Reading a minibinder against Excinuclease ABC subunit C, one variant at a time

The target is Excinuclease ABC subunit C from Candidatus Giovannonibacteria, possibly one domain of it, and the binder is a 93-residue minibinder.

Target sequence: MYFVYVLQSQKDGIIHIGSTGNVEKRLLAHNAGKVSYTKHKKPWQLIYREEVRDKHRAFSLERFYKTPQGQSILKKKIESKSQA

Starting binder sequence: MARRILQEAVDLLTALAEQAHSAETKEEFRRIMEEMDSVNLSATAYFERLIAADPEKAEEYEAEGEELDDLYEELKHEHWERAYEKFDGYLLQ

Modelled complex:
């Protein structure tokens, strides 16, 4: 069981997209400053997550969401979940 | 043995990251990133087999898998930014 997740920086609103087997543990690592490329923008808020069957599929989806087409689709998914 | 597998995966990912840094086409960059995925997936599968064979060491093997994943996420972040600047972010179709 793997996840693609999206964090939003509470400092400047920038988004981080990643994949993990344990979203809660990963969020704590980002907010503890243990991740070099996100530590300067902490604290982070989890704004979206999506379950995927396995790690390979999570890697592929993460890569897609980092393209312009993927980000457009992801933005719509985030807006739908926050209104639901 | 798990430590050796982690080091071999780290070495391969580091070498592939250097190749990705030098990629001249979107297709070359995509192929290298897919190969990096395969390195991580193969090491992950191996750690899972080690846990199944020796559950008493599961925490040790899980910690090594997490170290691999942390490095790989950092490499993907660095390389994705470069690809965006170099290829206008259009790596997938």
């Amino acid at each position: 069981m793997y996840f693609v997740y999206v964090l939003q920086s509470q400092k400047d609103g920038i988004i981080h997209i990643g994949s993990t087997g344990n979203v809660e543990k990963r969020l704590l690592a980002h907010n503890a400053g243990k991740v070099s490329y996100t530590k300067h923008k902490k604290p982070w808020q989890l704004i979206y997550r999506e379950e995927v069957r396995d790690k390979h599929r999570a890697f592929s989806l993460e890569r897609f969401y980092k393209t312009p087409q993927g980000q457009s689709i992801l933005k719509k998914k985030i807006e739908s979940k926050s209104q639901a | 043995m798990a430590r050796r597998i982690l080091q071999e995966a780290v070495d391969l990912l580091t070498a592939l990251a250097e190749q990705a840094h030098s990629a001249e086409t979107k297709e070359e960059f995509r192929r290298i990133m897919e190969e990096m995925d395969s390195v991580n997936l193969s090491a992950t599968a191996y750690f899972e087999r080690l846990i199944a064979a020796d559950p008493e060491k599961a925490e040790e093997y899980e910690a090594e898998g997490e170290e691999l994943d942390d490095l790989y996420e950092e490499l993907k972040h660095e390389h994705w930014e470069r690809a965006y600047e170099k290829f206008d972010g259009y790596l997938l179709q």

Nothing here was measured in a laboratory: the structures are computed models, and each effect was called from how a structure prediction model rated the interface.

The first variant carried two edits on the binder's helix 3, aspartate 70 to asparagine and histidine 77 to glycine. In the starting design, Asp70 formed a salt bridge with the target's Arg26, and His77 packed against the target's Tyr37, a loop residue. The pair was worth a look, because it was predicted to improve binding to the target, and the variant became the parent for what followed. Asn70 still reached Arg26, now through a hydrogen bond, while Gly77 only grazed Tyr37. The binder also shifted in its modelled pose, and Trp80 lost its packing on the target's Arg63. These contacts do not explain the gain, and the two edits were not tested apart.

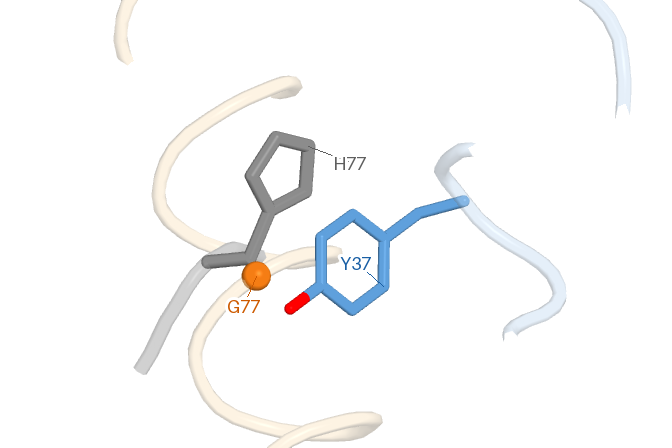
Histidine 77 to glycine beside the target's Tyr37, with the old side chain in gray, the new one in orange and the target in blue. Here and below, any dashes link polar atoms that lie close in one sampled model; the text follows the consensus of the predictions, so the two can differ.

The next variant changed arginine 30 to methionine. This residue sits on helix 2 of the binder, at the edge of the interface, where the arginine made only light contact with the target's Thr67. Given this edit, the model would expect binding that is improved, so methionine 30 was carried forward. Met30 touched Thr67 just as lightly, so the contacts themselves say little. One plausible reason is charge: this face of the target is rich in lysine and arginine, and the edit removed a positive charge from the binder.

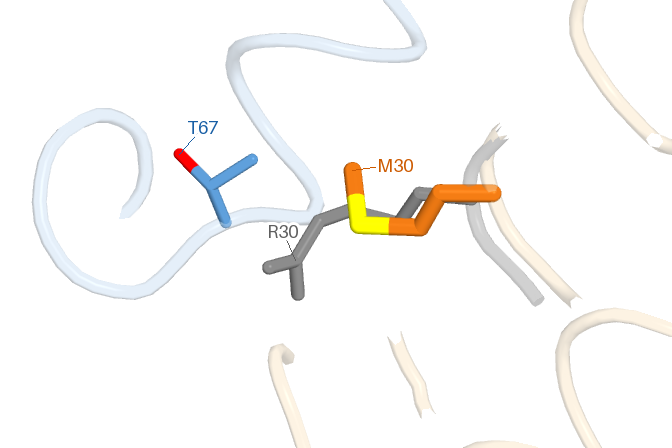
Arginine 30 to methionine, near the target's Thr67.

Two edits came together next: glycine 77 to leucine on helix 3, and leucine 91 to asparagine in the loop near the binder's C-terminus. Gly77 was barely in contact with Tyr37, while the backbone of Leu91 hydrogen-bonded to the target's Gln71. If these edits were engineered into this binder, the target would be expected to find it a much looser partner, and the parent stayed as it was. Leu77 did gain packing on the target's His16 and Tyr37, and Met30 packed on Arg63. Against that, Asn91 had no steady contact with the target, and Glu73 of the binder lost a hydrogen bond to Thr20. The lost polar contacts may have outweighed the added packing, but the variant cannot say which edit did the harm.

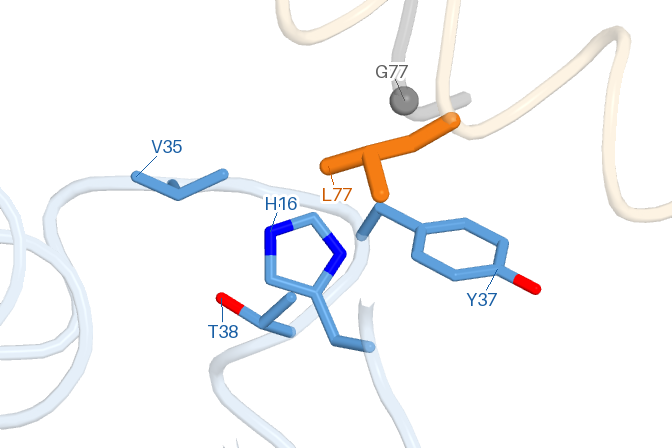
Glycine 77 to leucine, with the target's His16, Val35, Tyr37 and Thr38.

The following variant altered three acidic residues: glutamate 34 to threonine on helix 2, and glutamate 66 to methionine and glutamate 73 to aspartate on helix 3. In the parent, Glu34 packed on Arg63 and formed a salt bridge with it, Glu66 formed one with Lys25, and Glu73 paired with Arg26 while also hydrogen-bonding to Thr20. In this binder, the three edits together were predicted to reduce binding sharply, and none was kept. Thr34 retained only a hydrogen bond to Arg63, and Met66 merely brushed Lys25. Asp73 kept its salt bridge with Arg26 but no longer reached Thr20. The likely reason is the loss of negative charge opposite basic target residues, though the shares of the three edits remain unknown.

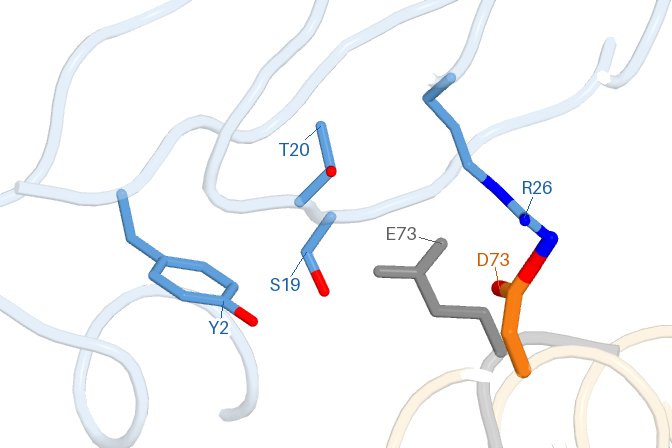
Glutamate 73 to aspartate, with the target's Tyr2, Ser19, Thr20 and Arg26.

Next came a single edit in the C-terminal loop, leucine 92 to glutamine. Leu92 packed against the target's Ile15, Gln71, Leu74 and Lys75, and its backbone hydrogen-bonded to Gln71. Computed for leucine 92 to glutamine: weaker binding to the target. The parent was retained. Gln92 kept only a faint touch on Gln71. Elsewhere, Asn70 gained a hydrogen bond to Arg26, Glu73 exchanged its bond to Thr20 for one to Tyr5, and Glu74 packed on Ser36. A polar side chain probably suits a spot lined partly by Ile15 and Leu74 less well than a greasy one.

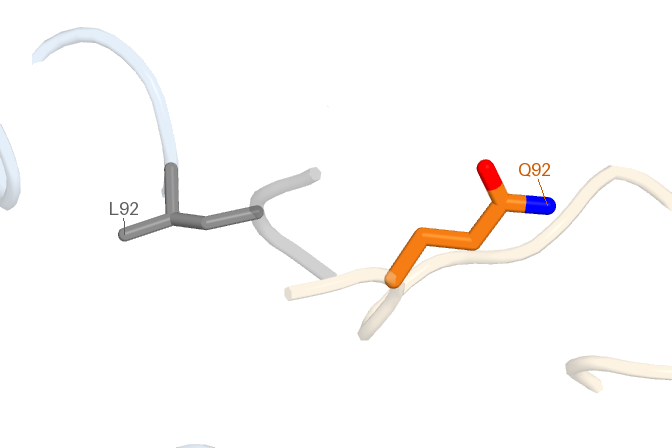
Leucine 92 to glutamine, with the old binder laid onto the new pose; no target residue is close enough to be drawn.

Another variant paired aspartate 37 to arginine, on helix 2, with glutamate 78 to aspartate, on helix 3. Asp37 packed on the target's Phe59 and formed a salt bridge with Arg63, whereas Glu78 just skimmed Tyr37. The binder bearing both edits was predicted to fall far behind the parent, which remained in place. The model could not settle on a reliable placement for this variant, so there are no new contacts to read. Arginine at position 37 would set a positive charge near the positive Arg63, which is a likely source of trouble, although glutamate 78 to aspartate was not separated from it.

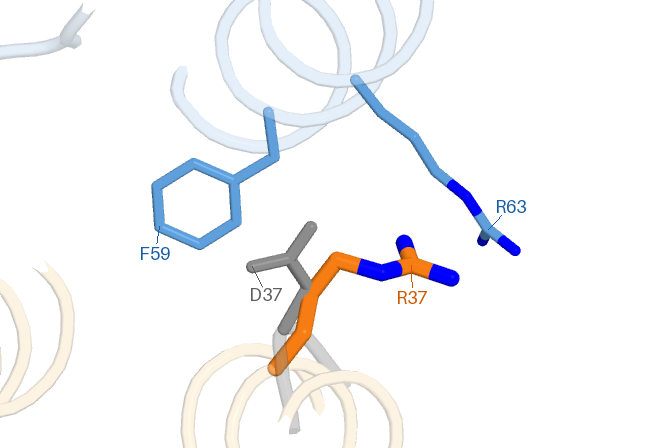
Aspartate 37 to arginine, with the target's Phe59 and Arg63.

Three edits followed in one variant: asparagine 40 to leucine and leucine 41 to glutamate, neighbors on helix 2, and glutamate 78 to isoleucine on helix 3. Asn40 hydrogen-bonded to the target's Lys55 and packed on Phe59. Leu41 packed on Lys55, His56 and Phe59, and Glu78 lightly touched Tyr37. This combination was worth a look for the size of its effect, because it was predicted to impair binding badly. The parent was unchanged. Again the binder could not be placed with confidence. The first two edits swapped a polar and a greasy residue, which would cost the hydrogen bond to Lys55 and put a charge against Phe59; that is a reasonable suspicion, not an isolated cause.

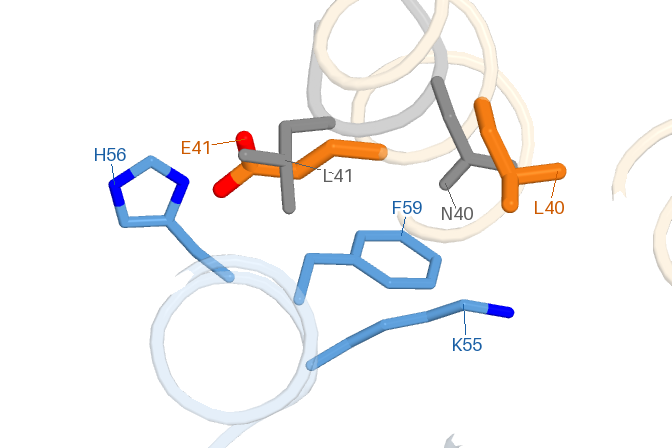
Asparagine 40 to leucine and leucine 41 to glutamate, with the target's Lys55, His56 and Phe59.

The next variant combined tryptophan 80 to glutamine, on helix 3, with leucine 91 to alanine, in the loop. Trp80 packed on the target's Lys66, and the backbone of Leu91 again supplied the hydrogen bond to Gln71. Given these edits, the model would expect binding that is greatly diminished, and the parent stood. Gln80 formed a hydrogen bond to Lys66 in place of the packing, Ala91 had no lasting contact, and Glu73 lost its bond to Thr20. Glutamine is smaller than tryptophan and has no aromatic ring, so it probably covers Lys66 less well, but the change at 91 may have contributed too.

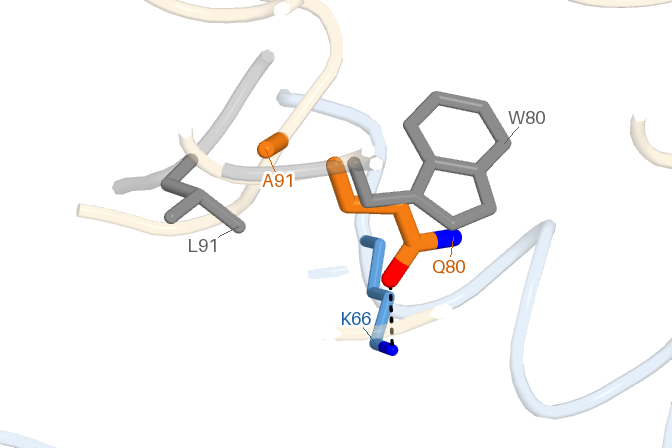
Tryptophan 80 to glutamine and leucine 91 to alanine, with the old binder laid onto the new pose and the target's Lys66 shown.

Two further edits were then made together: lysine 57 to leucine, in a binder loop, and glutamate 78 to tyrosine, on helix 3. Lys57 had no steady contact with the target, and Glu78 only brushed Tyr37. If these edits were engineered into this binder, the target would be expected to find it a tighter partner, and both passed into the new parent. Yet Leu57 still touched nothing on the target, and Tyr78 met Tyr37 as lightly as glutamate had. The contacts leave the gain unexplained.

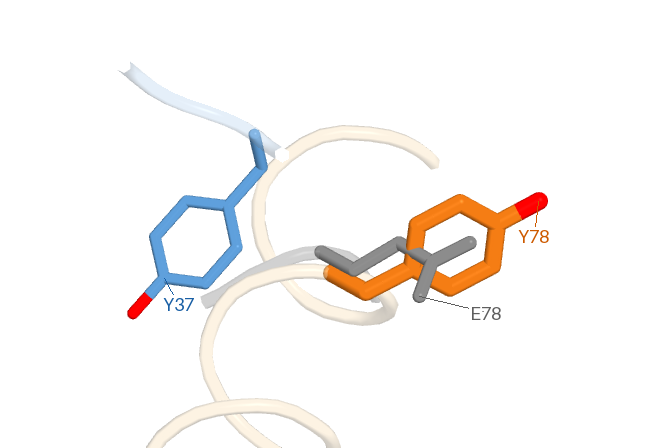
Glutamate 78 to tyrosine, near the target's Tyr37.

A single edit on helix 2 came next, leucine 41 to isoleucine. Leu41 packed on Lys55, His56 and Phe59, all on one helix of the target. In this binder, the edit was predicted to reduce binding, so leucine was kept. Ile41 packed on the same three residues. Isoleucine has the same size and greasiness but branches nearer the backbone, so a slightly poorer fit is possible, though the contacts do not show it.

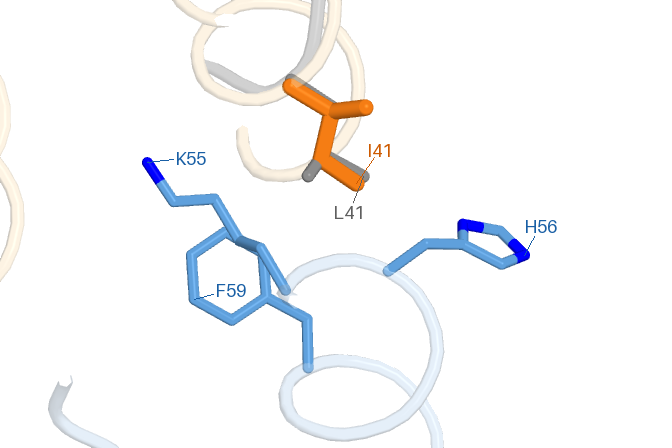
Leucine 41 to isoleucine, with the target's Lys55, His56 and Phe59.

The following variant held three edits: glutamate 48 to aspartate on helix 2, glutamate 81 to histidine on helix 3, and leucine 92 to alanine in the C-terminal loop. Glu48 had no steady contact. Glu81 packed on Tyr37, and Leu92 had the packing and backbone hydrogen bond described earlier. Computed for the three edits together: tighter binding to the target. All three entered the new parent. His81 still packed on Tyr37 and added hydrogen bonds to His16 and to the backbone of Tyr37. Ala92 packed on Lys66 and Gln71, with a backbone-to-backbone hydrogen bond to Lys66. Nearby, Tyr84 packed on Ile14, and the backbone of Gln93 bonded to His16. The new hydrogen bonds offer a likely reason, but the credit cannot be divided among the edits.

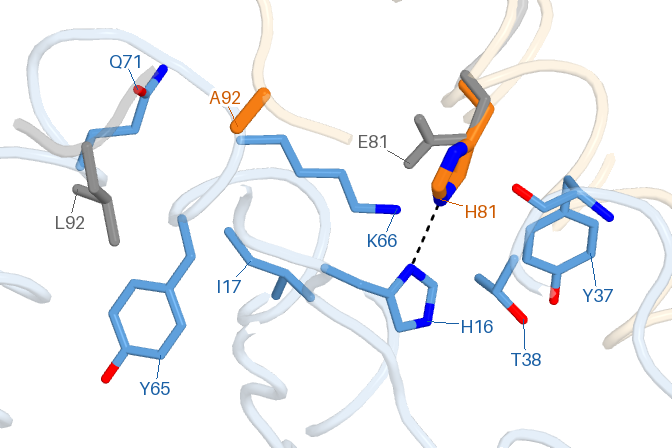
Glutamate 81 to histidine and leucine 92 to alanine, with the old binder laid onto the new pose, and the target's His16, Ile17, Tyr37, Thr38, Tyr65, Lys66 and Gln71.

Tyrosine 72 to histidine, on helix 3, was tested alone. Tyr72 packed on the target's Phe59. The binder bearing this edit was predicted to underperform the parent by a wide margin, and tyrosine stayed. His72 still packed on Phe59, but Glu73 lost its hydrogen bond to Thr20 and Tyr84 its packing on Ile14. Histidine's ring is smaller and more polar than tyrosine's, which may make it a poorer match for Phe59.

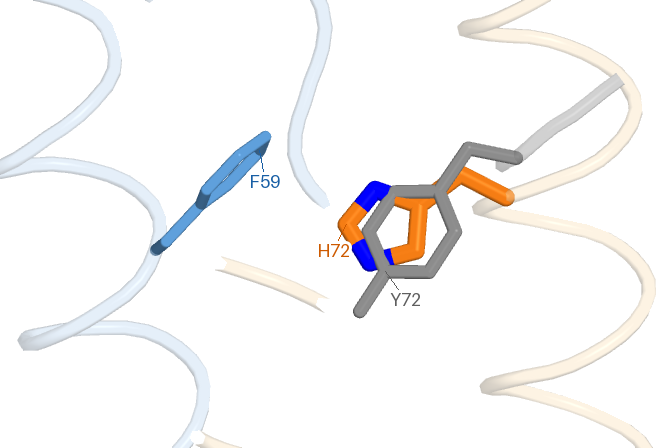
Tyrosine 72 to histidine, against the target's Phe59.

The next variant put two edits on helix 2, methionine 30 to tyrosine and leucine 41 to isoleucine. Met30 lightly touched Arg63 and Thr67, and Leu41 still packed on Lys55, His56 and Phe59. The pair was worth a look, because it was predicted to impair binding to the target; the parent did not change. Tyr30 packed on Thr67, but Ile41 lost its packing on Lys55, and His81 lost both of its hydrogen bonds. Leucine 41 to isoleucine had also weakened predicted binding alone, in an earlier parent, so it may account for part of the loss. The effect of tyrosine 30 is unresolved.

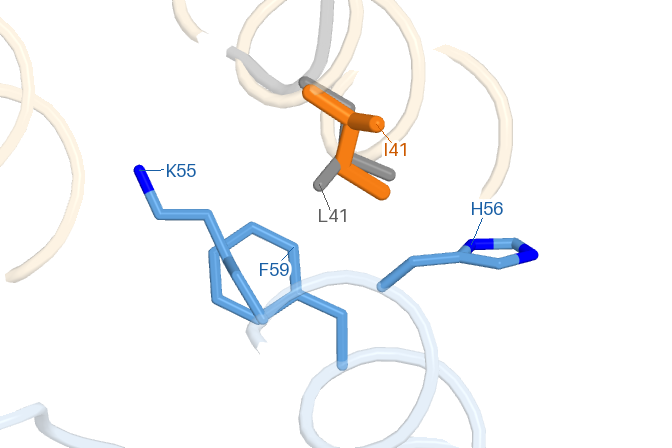
Leucine 41 to isoleucine, with the target's Lys55, His56 and Phe59.

Methionine 30 to tyrosine appeared again, now with aspartate 69 to glutamate on helix 3 and leucine 91 to valine in the loop. Asp69 formed a salt bridge with Lys55, while Met30 and Leu91 made only light contacts, the latter with Lys66, Thr67 and Gln71. Given these three edits, the model would expect binding that is much diminished, and the parent was kept. No dependable pose emerged, so the contacts cannot identify which edit mattered.

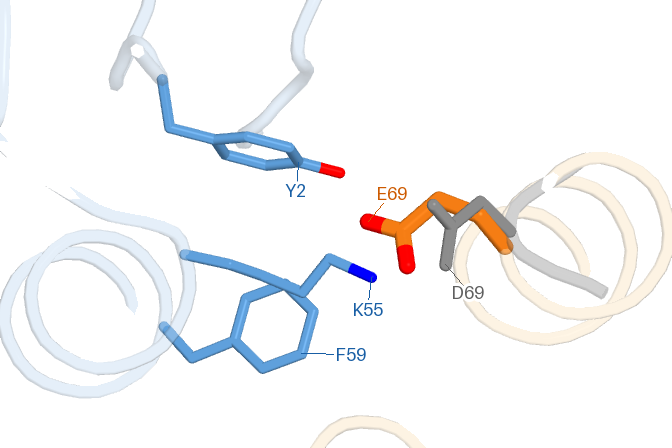
Aspartate 69 to glutamate, with the variant laid onto the earlier design's pose and the target's Tyr2, Lys55 and Phe59 shown.

Aspartate 69 to glutamate was then made by itself, removing the same salt bridge partner for Lys55. If this edit were engineered into this binder, the target would be expected to find it a far looser partner, and aspartate remained. Glu69 turned to other residues, forming a salt bridge with Arg26 and a hydrogen bond to Thr20. Asn70 and Glu73 picked up new contacts, but Glu34 lost its salt bridge with Arg63, and Glu73 lost its bonds to Thr20 and Tyr37. The charge is the same in both residues, so the longer side chain of glutamate is the likely culprit.

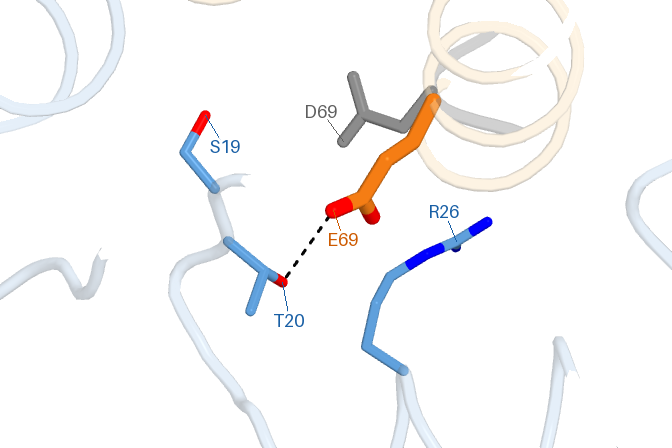
Aspartate 69 to glutamate, with the old binder laid onto the new pose and the target's Ser19, Thr20 and Arg26 shown.

The same edit was next joined by leucine 41 to isoleucine. The parent's contacts were as before: Leu41 on Lys55, His56 and Phe59, and Asp69 paired with Lys55. In this binder, the two edits were predicted to reduce binding strongly, and neither was adopted. Ile41 kept all three packing partners, while Glu69 again left Lys55 for Arg26 and Thr20, with the same losses at Glu34 and Glu73. The switch of partner at 69 is the likelier reason, since that edit alone had a similarly large predicted cost.

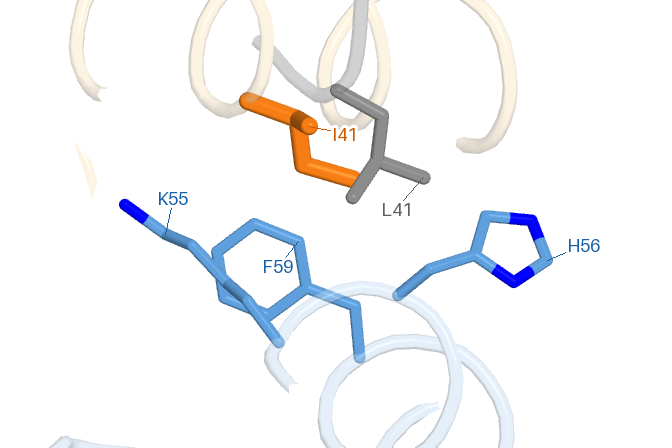
Leucine 41 to isoleucine, with the target's Lys55, His56 and Phe59.

One more variant combined valine 10 to isoleucine on helix 1, methionine 33 to glutamine on helix 2, and leucine 91 to glutamine in the loop. Val10 had no steady contact with the target, Met33 grazed Arg63, and Leu91 lightly touched Lys66, Thr67 and Gln71. Computed for the three edits together: much weaker binding to the target. The parent stood. The model gave no trustworthy pose, and the parent's sparse contacts at these positions do not explain so large a drop.

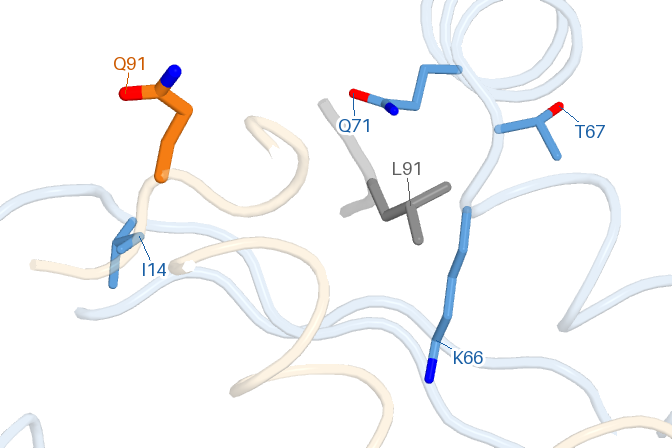
Leucine 91 to glutamine, with the variant laid onto the earlier design's pose and the target's Ile14, Lys66, Thr67 and Gln71 shown.

The best design overall was therefore the parent that had gained aspartate 48, histidine 81 and alanine 92. It also carries methionine 30, leucine 57, asparagine 70, glycine 77 and tyrosine 78, and it is predicted to bind far better than the starting design.

Final binder sequence: MARRILQEAVDLLTALAEQAHSAETKEEFMRIMEEMDSVNLSATAYFDRLIAADPELAEEYEAEGEELDNLYEELKGYHWHRAYEKFDGYLAQ

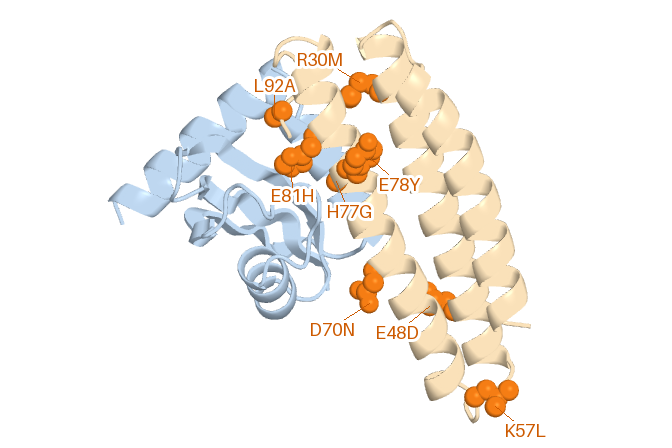
The whole final complex, with the target in pale blue, the binder in pale orange and the side chains that differ from the start as orange spheres.

What this target wants, as far as the predictions go, is a binder that answers its basic surface with well-placed acids and its exposed aromatic rings with greasy or aromatic side chains. On helix 2, the predictions favor acids at 34 and 37 facing Arg63, asparagine at 40 for Lys55, and leucine at 41 against Phe59. Even isoleucine at 41 was predicted to be worse. On helix 3, they favor glutamate at 66 and 73 for Lys25 and Arg26, and aspartate at 69 for Lys55. Length matters at 69, where glutamate carried a large predicted cost on its own. Not every acid is needed, since asparagine at 70 came with a gain, though only alongside glycine 77.

Tyrosine at 72 is strongly favored over histidine, and tryptophan at 80 looks worth keeping, with some doubt because its replacement was tested only alongside another edit. Histidine at 81 is promising for its contacts with His16 and Tyr37, but it too arrived in company. In the C-terminal loop, glutamine at 92 was predicted to be worse than leucine, while alanine was accepted as part of a favorable trio. Every replacement of leucine 91 came in a losing combination, so leaving it alone is the cautious choice. The main things to avoid are a positive charge near Arg63, the loss of acids that face lysine or arginine, and polar or charged side chains where the binder packs on Phe59.